Side-chain swaps in a minibinder against an HD/PDEase domain protein

The starting design was a 63-residue minibinder with three helices, set against an HD/PDEase domain-containing protein from Flavobacteriaceae. All structures and binding outcomes here were computed, not measured.

Target sequence: MNTELIIKTEKHCKKLLKNGRCRSLQFHNYRHTAEVAHNANFLAQKSNLTDVEREMVVIAAYFHDVGNIEITIGHEKLSCTIAREFLQKQNFPEEKIKIVESTILSTEMGREPTNLLEKILNDADLSHLGMTTFSERNRLLRREWETFLDMTFTDEEWIKLNVKFLNEHHFYTEAAKTAFENQKKQNLTYLK

Starting binder: RRRLRRRAMRIILDYLAAGGPEGKASPAARREVKEAIEIIREFIFSGDYNEELLKFIKYLYQE

The two are predicted to dock like this:
Amino acid sequence: MNTELIIKTEKHCKKLLKNGRCRSLQFHNYRHTAEVAHNANFLAQKSNLTDVEREMVVIAAYFHDVGNIEITIGHEKLSCTIAREFLQKQNFPEEKIKIVESTILSTEMGREPTNLLEKILNDADLSHLGMTTFSERNRLLRREWETFLDMTFTDEEWIKLNVKFLNEHHFYTEAAKTAFENQKKQNLTYLK
Amino acid sequence: RRRLRRRAMRIILDYLAAGGPEGKASPAARREVKEAIEIIREFIFSGDYNEELLKFIKYLYQE
């Protein structure tokens, strides 16, 4: 894996997310992007991806939400445009750029992941459901929905929504199930 | 009703795509969005989910 490219990618995405509207988002800010990239790297390693495949999914993870600097819904295509422009300047091979783009697009509404990179990114994007920080992260997501989506729920409504969602959610990869499933079950019981 | 739920989700998605609270939606459009959110809330609270509503909720978690 090209460590210099990953460091440049991280710095570039951090600058974009901290200078745009995402700087004020309580959940979908740079911290979220960094956590997703970290967990995507971890899941890629546990899934025995090659260094090339791991590089592509980590790059995709850093870029997957950067379109949020302009818009909330449908940002994935803008994320792809931003990623392509950056990677072309880094002389990243065109075939790998296309894979990064398809991996980012797999997070679009209504899309189902079709390959291992897409499954890893989708699992990493919802990894907070199975982390010990879930309650804190969930509170930030609720606040973001209230502030930026005008979606306000009572405590009872929020609990019911989250219980239903966690029950319906399934990790795609065996690596994510091994890493996150037990904590996700604990987080579900903690919701009450 | 399925049509009511789908229409409500469309209204919310269009609003968010246009910038949400930070966008330029008219007062009338904002009232329509508020009504759509109430409709979605009722479906969530009653447990009347379909696959389309669950995909909508998943996307909001990811966004």
């Amino acid at each position: 894996m090209n460590t210099e490219l990953i460091i440049k990618t991280e710095k570039h995405c951090k600058k974009l997310l901290k200078n745009g509207r995402c700087r004020s988002l309580q959940f979908h800010n740079y911290r979220h992007t960094a956590e997703v990239a970290h967990n995507a790297n971890f899941l890629a390693q546990k899934s025995n991806l090659t260094d090339v495949e791991r590089e592509m999914v980590v790059i995709a993870a850093y870029f997957h939400d950067v379109g949020n600097i302009e818009i909330t819904i449908g940002h994935e295509k803008l994320s792809c445009t931003i990623a392509r422009e950056f990677l072309q300047k880094q002389n990243f091979p065109e075939e790998k750029i296309k894979i990064v783009e398809s991996t980012i697009l797999s997070t679009e509404m209504g899309r189902e992941p079709t390959n291992l990179l897409e499954k890893i990114l989708n699992d990493a994007d919802l990894s907070h459901l199975g982390m010990t920080t879930f309650s804190e992260r969930n509170r930030l997501l609720r606040r973001e929905w209230e502030t930026f989506l005008d979606m306000t729920f009572t405590d009872e409504e929020w609990i019911k929504l989250n219980v239903k969602f966690l029950n319906e959610h399934h990790f795609y990869t065996e690596a994510a199930k091994t890493a996150f499933e037990n904590q996700k079950k604990q987080n579900l019981t903690y919701l009450k | 009703r399925r049509r009511l739920r789908r229409r409500a989700m469309r209204i919310i998605l269009d609003y968010l795509a246009a910038g949400g609270p930070e966008g330029k939606a008219s007062p009338a459009a904002r009232r329509e969005v508020k009504e759509a959110i109430e409709i979605i809330r009722e479906f969530i609270f009653s447990g009347d989910y379909n696959e389309e509503l669950l995909k909508f909720i998943k996307y909001l978690y990811q966004e």

The binder's third helix lay along the target's Met109, Trp145, Leu161 and Phe165, with its tail near His28. The second helix met the target around Phe153 and Glu157, while the first touched its Ile73 and Leu149. Each design below made one swap in the incumbent, the best binder up to that point.

The first design swapped Tyr61 to Gly. The tyrosine had nestled among target residues including Leu141, Trp145 and Phe165, and hydrogen-bonded to Asn162. The swap was predicted to reduce affinity sharply. No reliable pose emerged, probably because glycine left that hydrophobic pocket empty and made the helix more flexible.

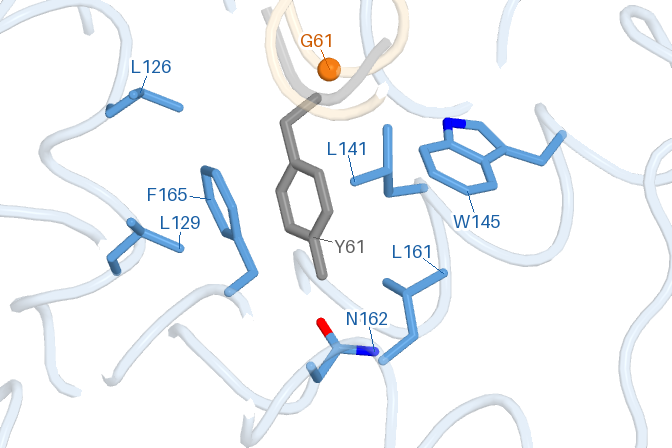
Tyr61 to Gly, overlaid on the earlier pose, with the old side chain gray, the new residue orange, and target residues including Leu141, Trp145 and Phe165 blue. Here and below, any dashes link polar atoms that lie close in one sampled model; a bond that most other predictions lack is treated as absent in the text.

Ile44 to Val shortened a second-helix side chain resting on the target's Phe153 and Leu161. The modeled complex suggested little change in binding. Valine reached both partners, so the extra carbon seemed dispensable.

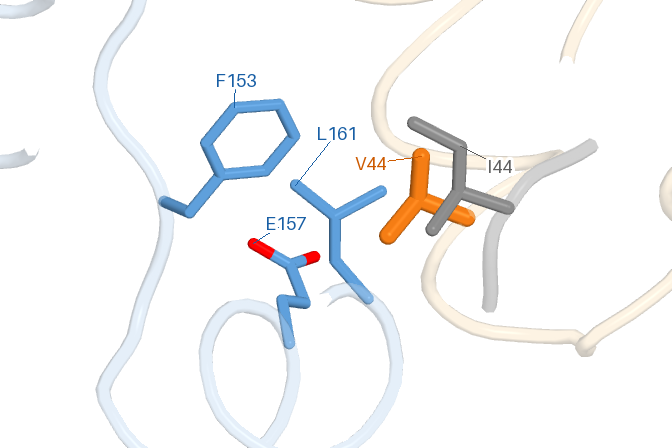
Ile44 to Val beside target Phe153, Glu157 and Leu161.

Ile57 to Tyr changed a third-helix residue lying against the target's Leu161 and Phe165. This design was predicted to perform worse than the incumbent. It could not be placed with confidence; the larger ring may not have fit the space.

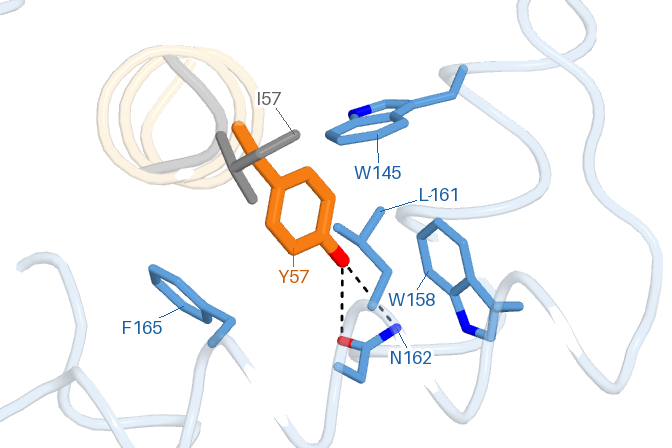
Ile57 to Tyr with target Trp145, Leu161 and Phe165.

Ser replaced Glu22, a binder loop residue that had formed a salt bridge with the target's Arg21. After the swap, predicted binding was essentially unaltered. Serine made no lasting contact, suggesting the bridge contributed little.

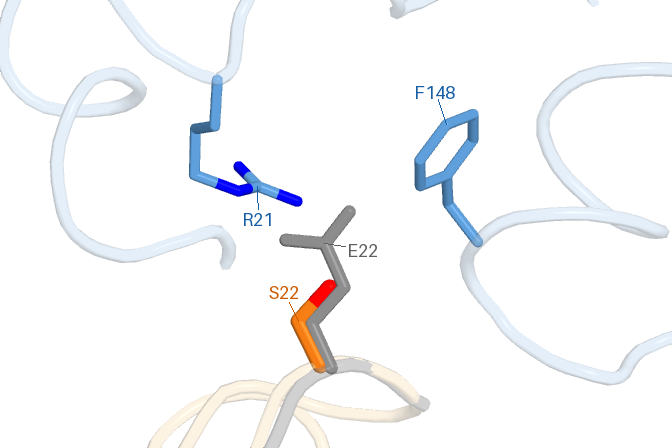
Glu22 to Ser near target Arg21 and Phe148.

Arg41 to Lys exchanged one positive side chain for another on the second helix. Arginine had hydrogen-bonded to the target's Thr152 backbone, touched Phe153 and paired with Glu157. The swap was predicted to enhance affinity, and this design became the incumbent. Lysine kept those interactions, while a few elsewhere disappeared, including binder Glu22's salt bridge. The contacts did not explain the gain.

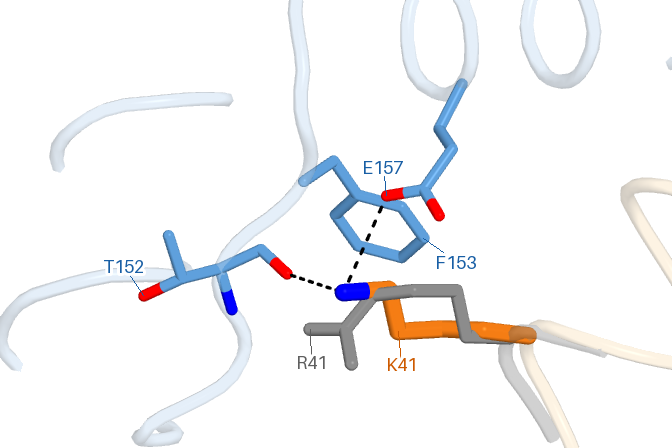
Arg41 to Lys with target Thr152, Phe153 and Glu157.

Phe56 to Glu replaced a third-helix ring that only grazed the target's Met109. Modeling suggested much looser binding than the incumbent's. There was no dependable pose to inspect. A charge may have been unwelcome beside methionine, or the ring may have supported the binder's own fold.

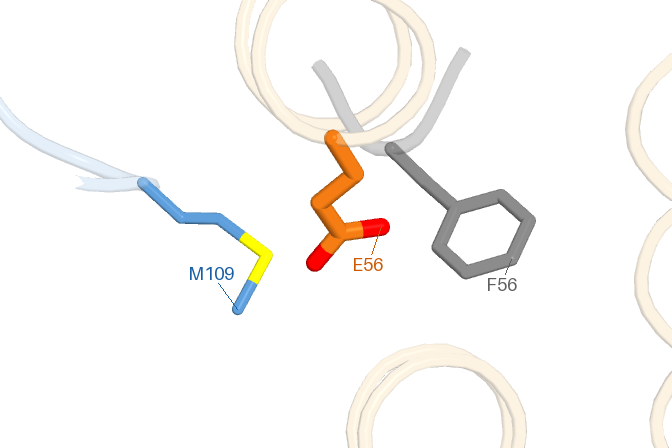
Phe56 to Glu beside target Met109.

Lys58 to Phe changed a third-helix residue that lay along the target's Leu126 and Phe165 and hydrogen-bonded to Tyr172. In the predictions, it fared worse than the incumbent. The ring met the target's Phe165, Glu168 and His169, which apparently did not make up for losing Leu126 and the hydrogen bond.

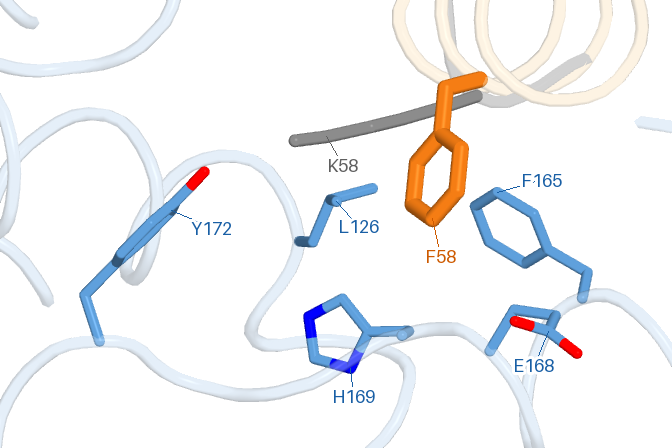
Lys58 to Phe among target Leu126, Phe165, His169 and Tyr172.

Glu63 to Ile altered the binder's C-terminal residue, which leaned on the target's Thr72. Predicted binding was greatly enhanced, and Ile63 joined Lys41 in the incumbent. Isoleucine touched both Thr72 and His75 of the target. Elsewhere in the binder, Glu22 regained its salt bridge and Gln62 lost some contact. In the starting pose, Glu63 had sat near the target's acidic Asp65 and Glu76, so relief of repulsion plausibly helped alongside the added packing.

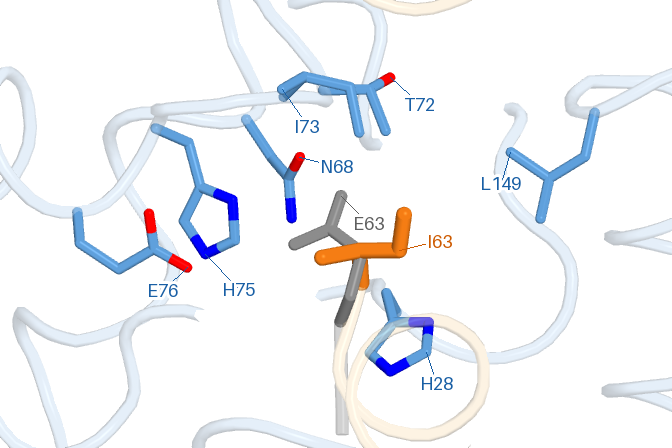
Glu63 to Ile with target Thr72, His75 and Glu76.

Lys55 to Met removed a charge from a third-helix position touching the target's Gly110. The swap was computed to be affinity-neutral. Methionine merely brushed the target's Met109 and Gly110, probably too lightly to benefit from being hydrophobic.

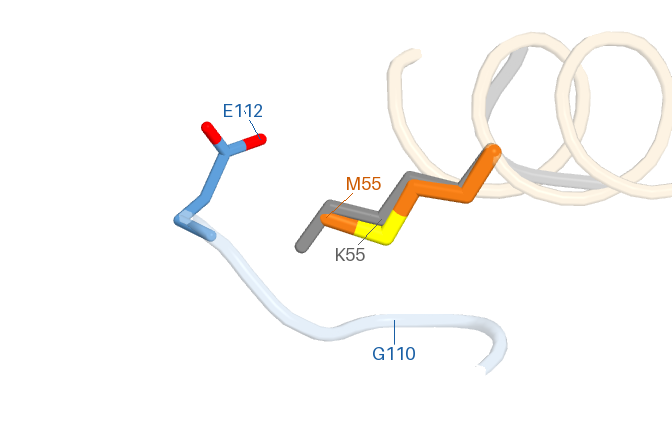
Lys55 to Met near target Gly110 and Glu112.

Tyr61 to Phe removed the hydroxyl that bonded to the target's Asn162. The modeled complex indicated about the same binding as the incumbent. Phenylalanine still sat against the target's Leu141, Trp145 and Phe165 and kept the backbone hydrogen bond to His28. Set beside the glycine result, this suggested that the ring mattered far more than the hydroxyl.

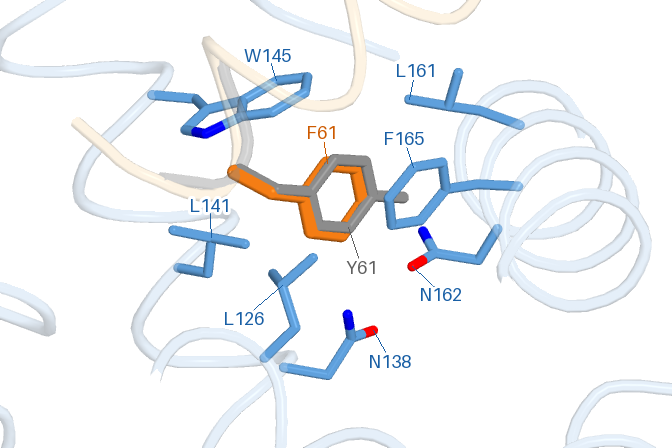
Tyr61 to Phe among target Leu141, Trp145, Asn162 and Phe165.

Tyr59 to Glu replaced a third-helix ring that covered the target's Ile73, Glu108 and Met109 and hydrogen-bonded to Glu76. The design was predicted to perform far worse than the incumbent. Glutamate still touched Met109 but brought a negative charge close to Glu76, and contacts shifted elsewhere. Repulsion and lost packing likely both contributed.

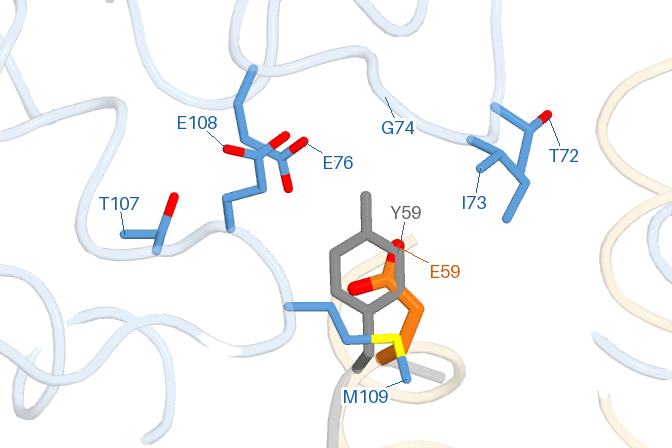
Tyr59 to Glu with target Ile73, Glu76, Glu108 and Met109.

Leu54 to His changed a third-helix residue resting on the target's Glu168. Following the swap, computed binding improved, and His54 was carried forward with Lys41 and Ile63. Histidine kept Glu168 and also reached the target's Phe165 and His169. A polar ring may have suited this partly aromatic, partly charged patch better than leucine did.

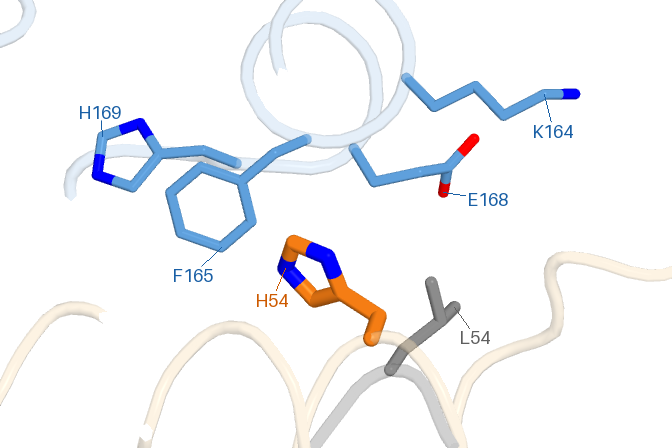
Leu54 to His beside target Phe165, Glu168 and His169.

Leu60 to Phe enlarged a third-helix residue that contacted the target's Trp145 and Met151, with a backbone hydrogen bond to the tryptophan. The predicted effect on affinity was neutral. Phenylalanine kept these interactions and added the target's Leu149, and neighboring binder residues gained contacts too. Leucine may already have supplied most of the useful packing.

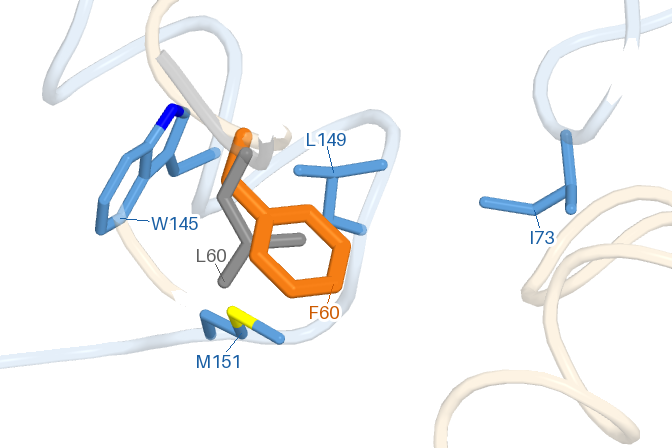
Leu60 to Phe with target Trp145, Leu149 and Met151.

Glu22 to Asp shortened the loop residue, which now paired with the target's Arg21 and touched Phe148. Modeling suggested no real change in binding. Aspartate held neither partner steadily, which, as with serine, implied that these contacts were optional.

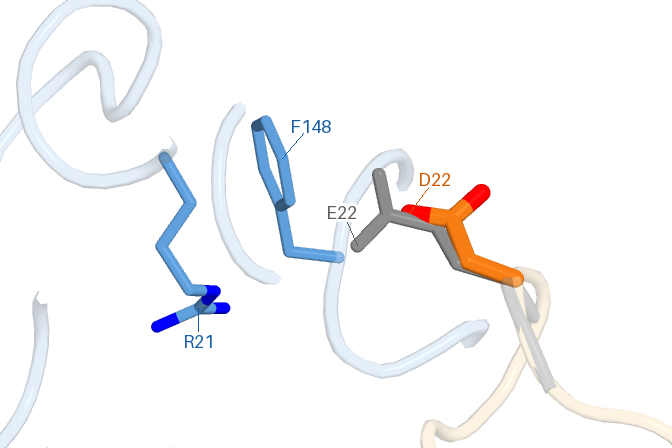
Glu22 to Asp near target Arg21 and Phe148.

Phe45 to Ile replaced a second-helix ring spread across the target's Phe153, Glu157, Lys160 and Leu161. The design was predicted to perform on par with the incumbent. Isoleucine only skimmed Glu157 and Lys160, so the ring's broad footprint was apparently not essential.

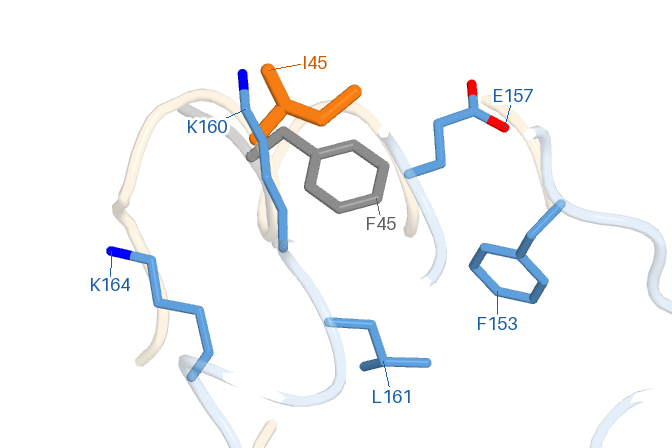
Phe45 to Ile with target Phe153, Glu157, Lys160 and Leu161.

Phe56 to Gly removed the side chain lying against the target's Met109. Predicted binding was reduced. Glycine scarcely reached Met109, and binder Glu22 and Phe45 lost contacts as well. Both swaps at position 56 fit the idea that the ring helped hold the binder in shape, though glycine's flexibility could also have played a part here.

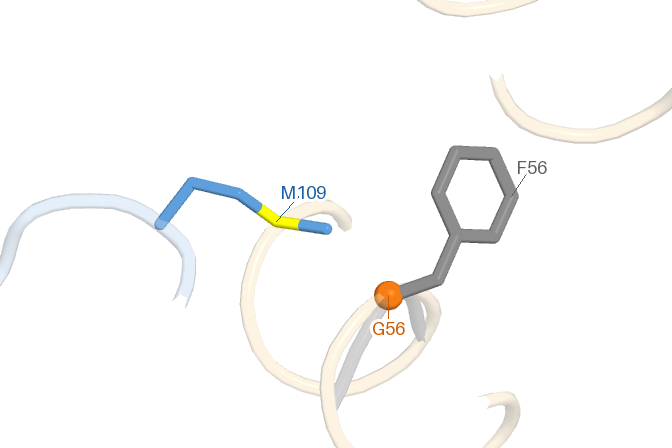
Phe56 to Gly beside target Met109.

Tyr61 to Phe came up again, now with His54 present and the tyrosine still hydrogen-bonded to the target's Asn162. It was predicted to be affinity-neutral. That bond disappeared, but packing against the target's Leu141, Trp145 and Phe165 remained, again pointing to the ring as the important part.

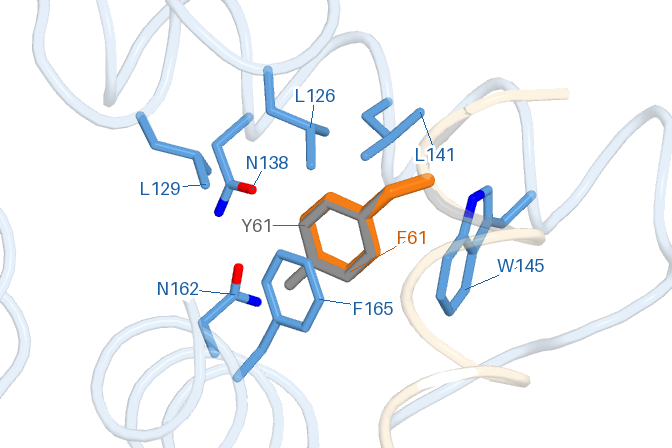
Tyr61 to Phe with target Leu129, Leu141, Trp145, Asn162 and Phe165.

The best design overall combined Arg41 to Lys, Leu54 to His and Glu63 to Ile. It had a confidently modeled interface and ranked far above the start in predicted binding.

Final binder: RRRLRRRAMRIILDYLAAGGPEGKASPAARREVKEAIEIIKEFIFSGDYNEELHKFIKYLYQI

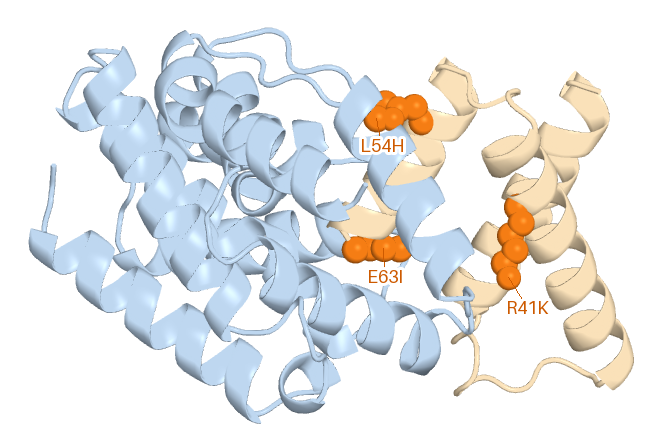
The whole final complex, with the target pale blue, the binder pale orange, and side chains that differ from the start as orange spheres.

The predictions favored a binder anchored by its third helix. That meant an aromatic ring at position 61, either Tyr or Phe, against the target's Leu141, Trp145 and Phe165. It also meant keeping binder Tyr59 beside the target's Glu76, Phe56 near its Met109, a compact Ile57 against its Leu161, and Lys58 within reach of its Tyr172. Around that core, the models preferred Lys to Arg at binder position 41, His to Leu at 54 and, most strongly, Ile to Glu at 63. Positions 22, 44, 45, 55 and 60 tolerated the swaps tried, even when contacts came or went. The changes to avoid, by these predictions, were glutamate at 56 or 59, glycine at 56 or 61, and bulky aromatic rings at 57 or 58.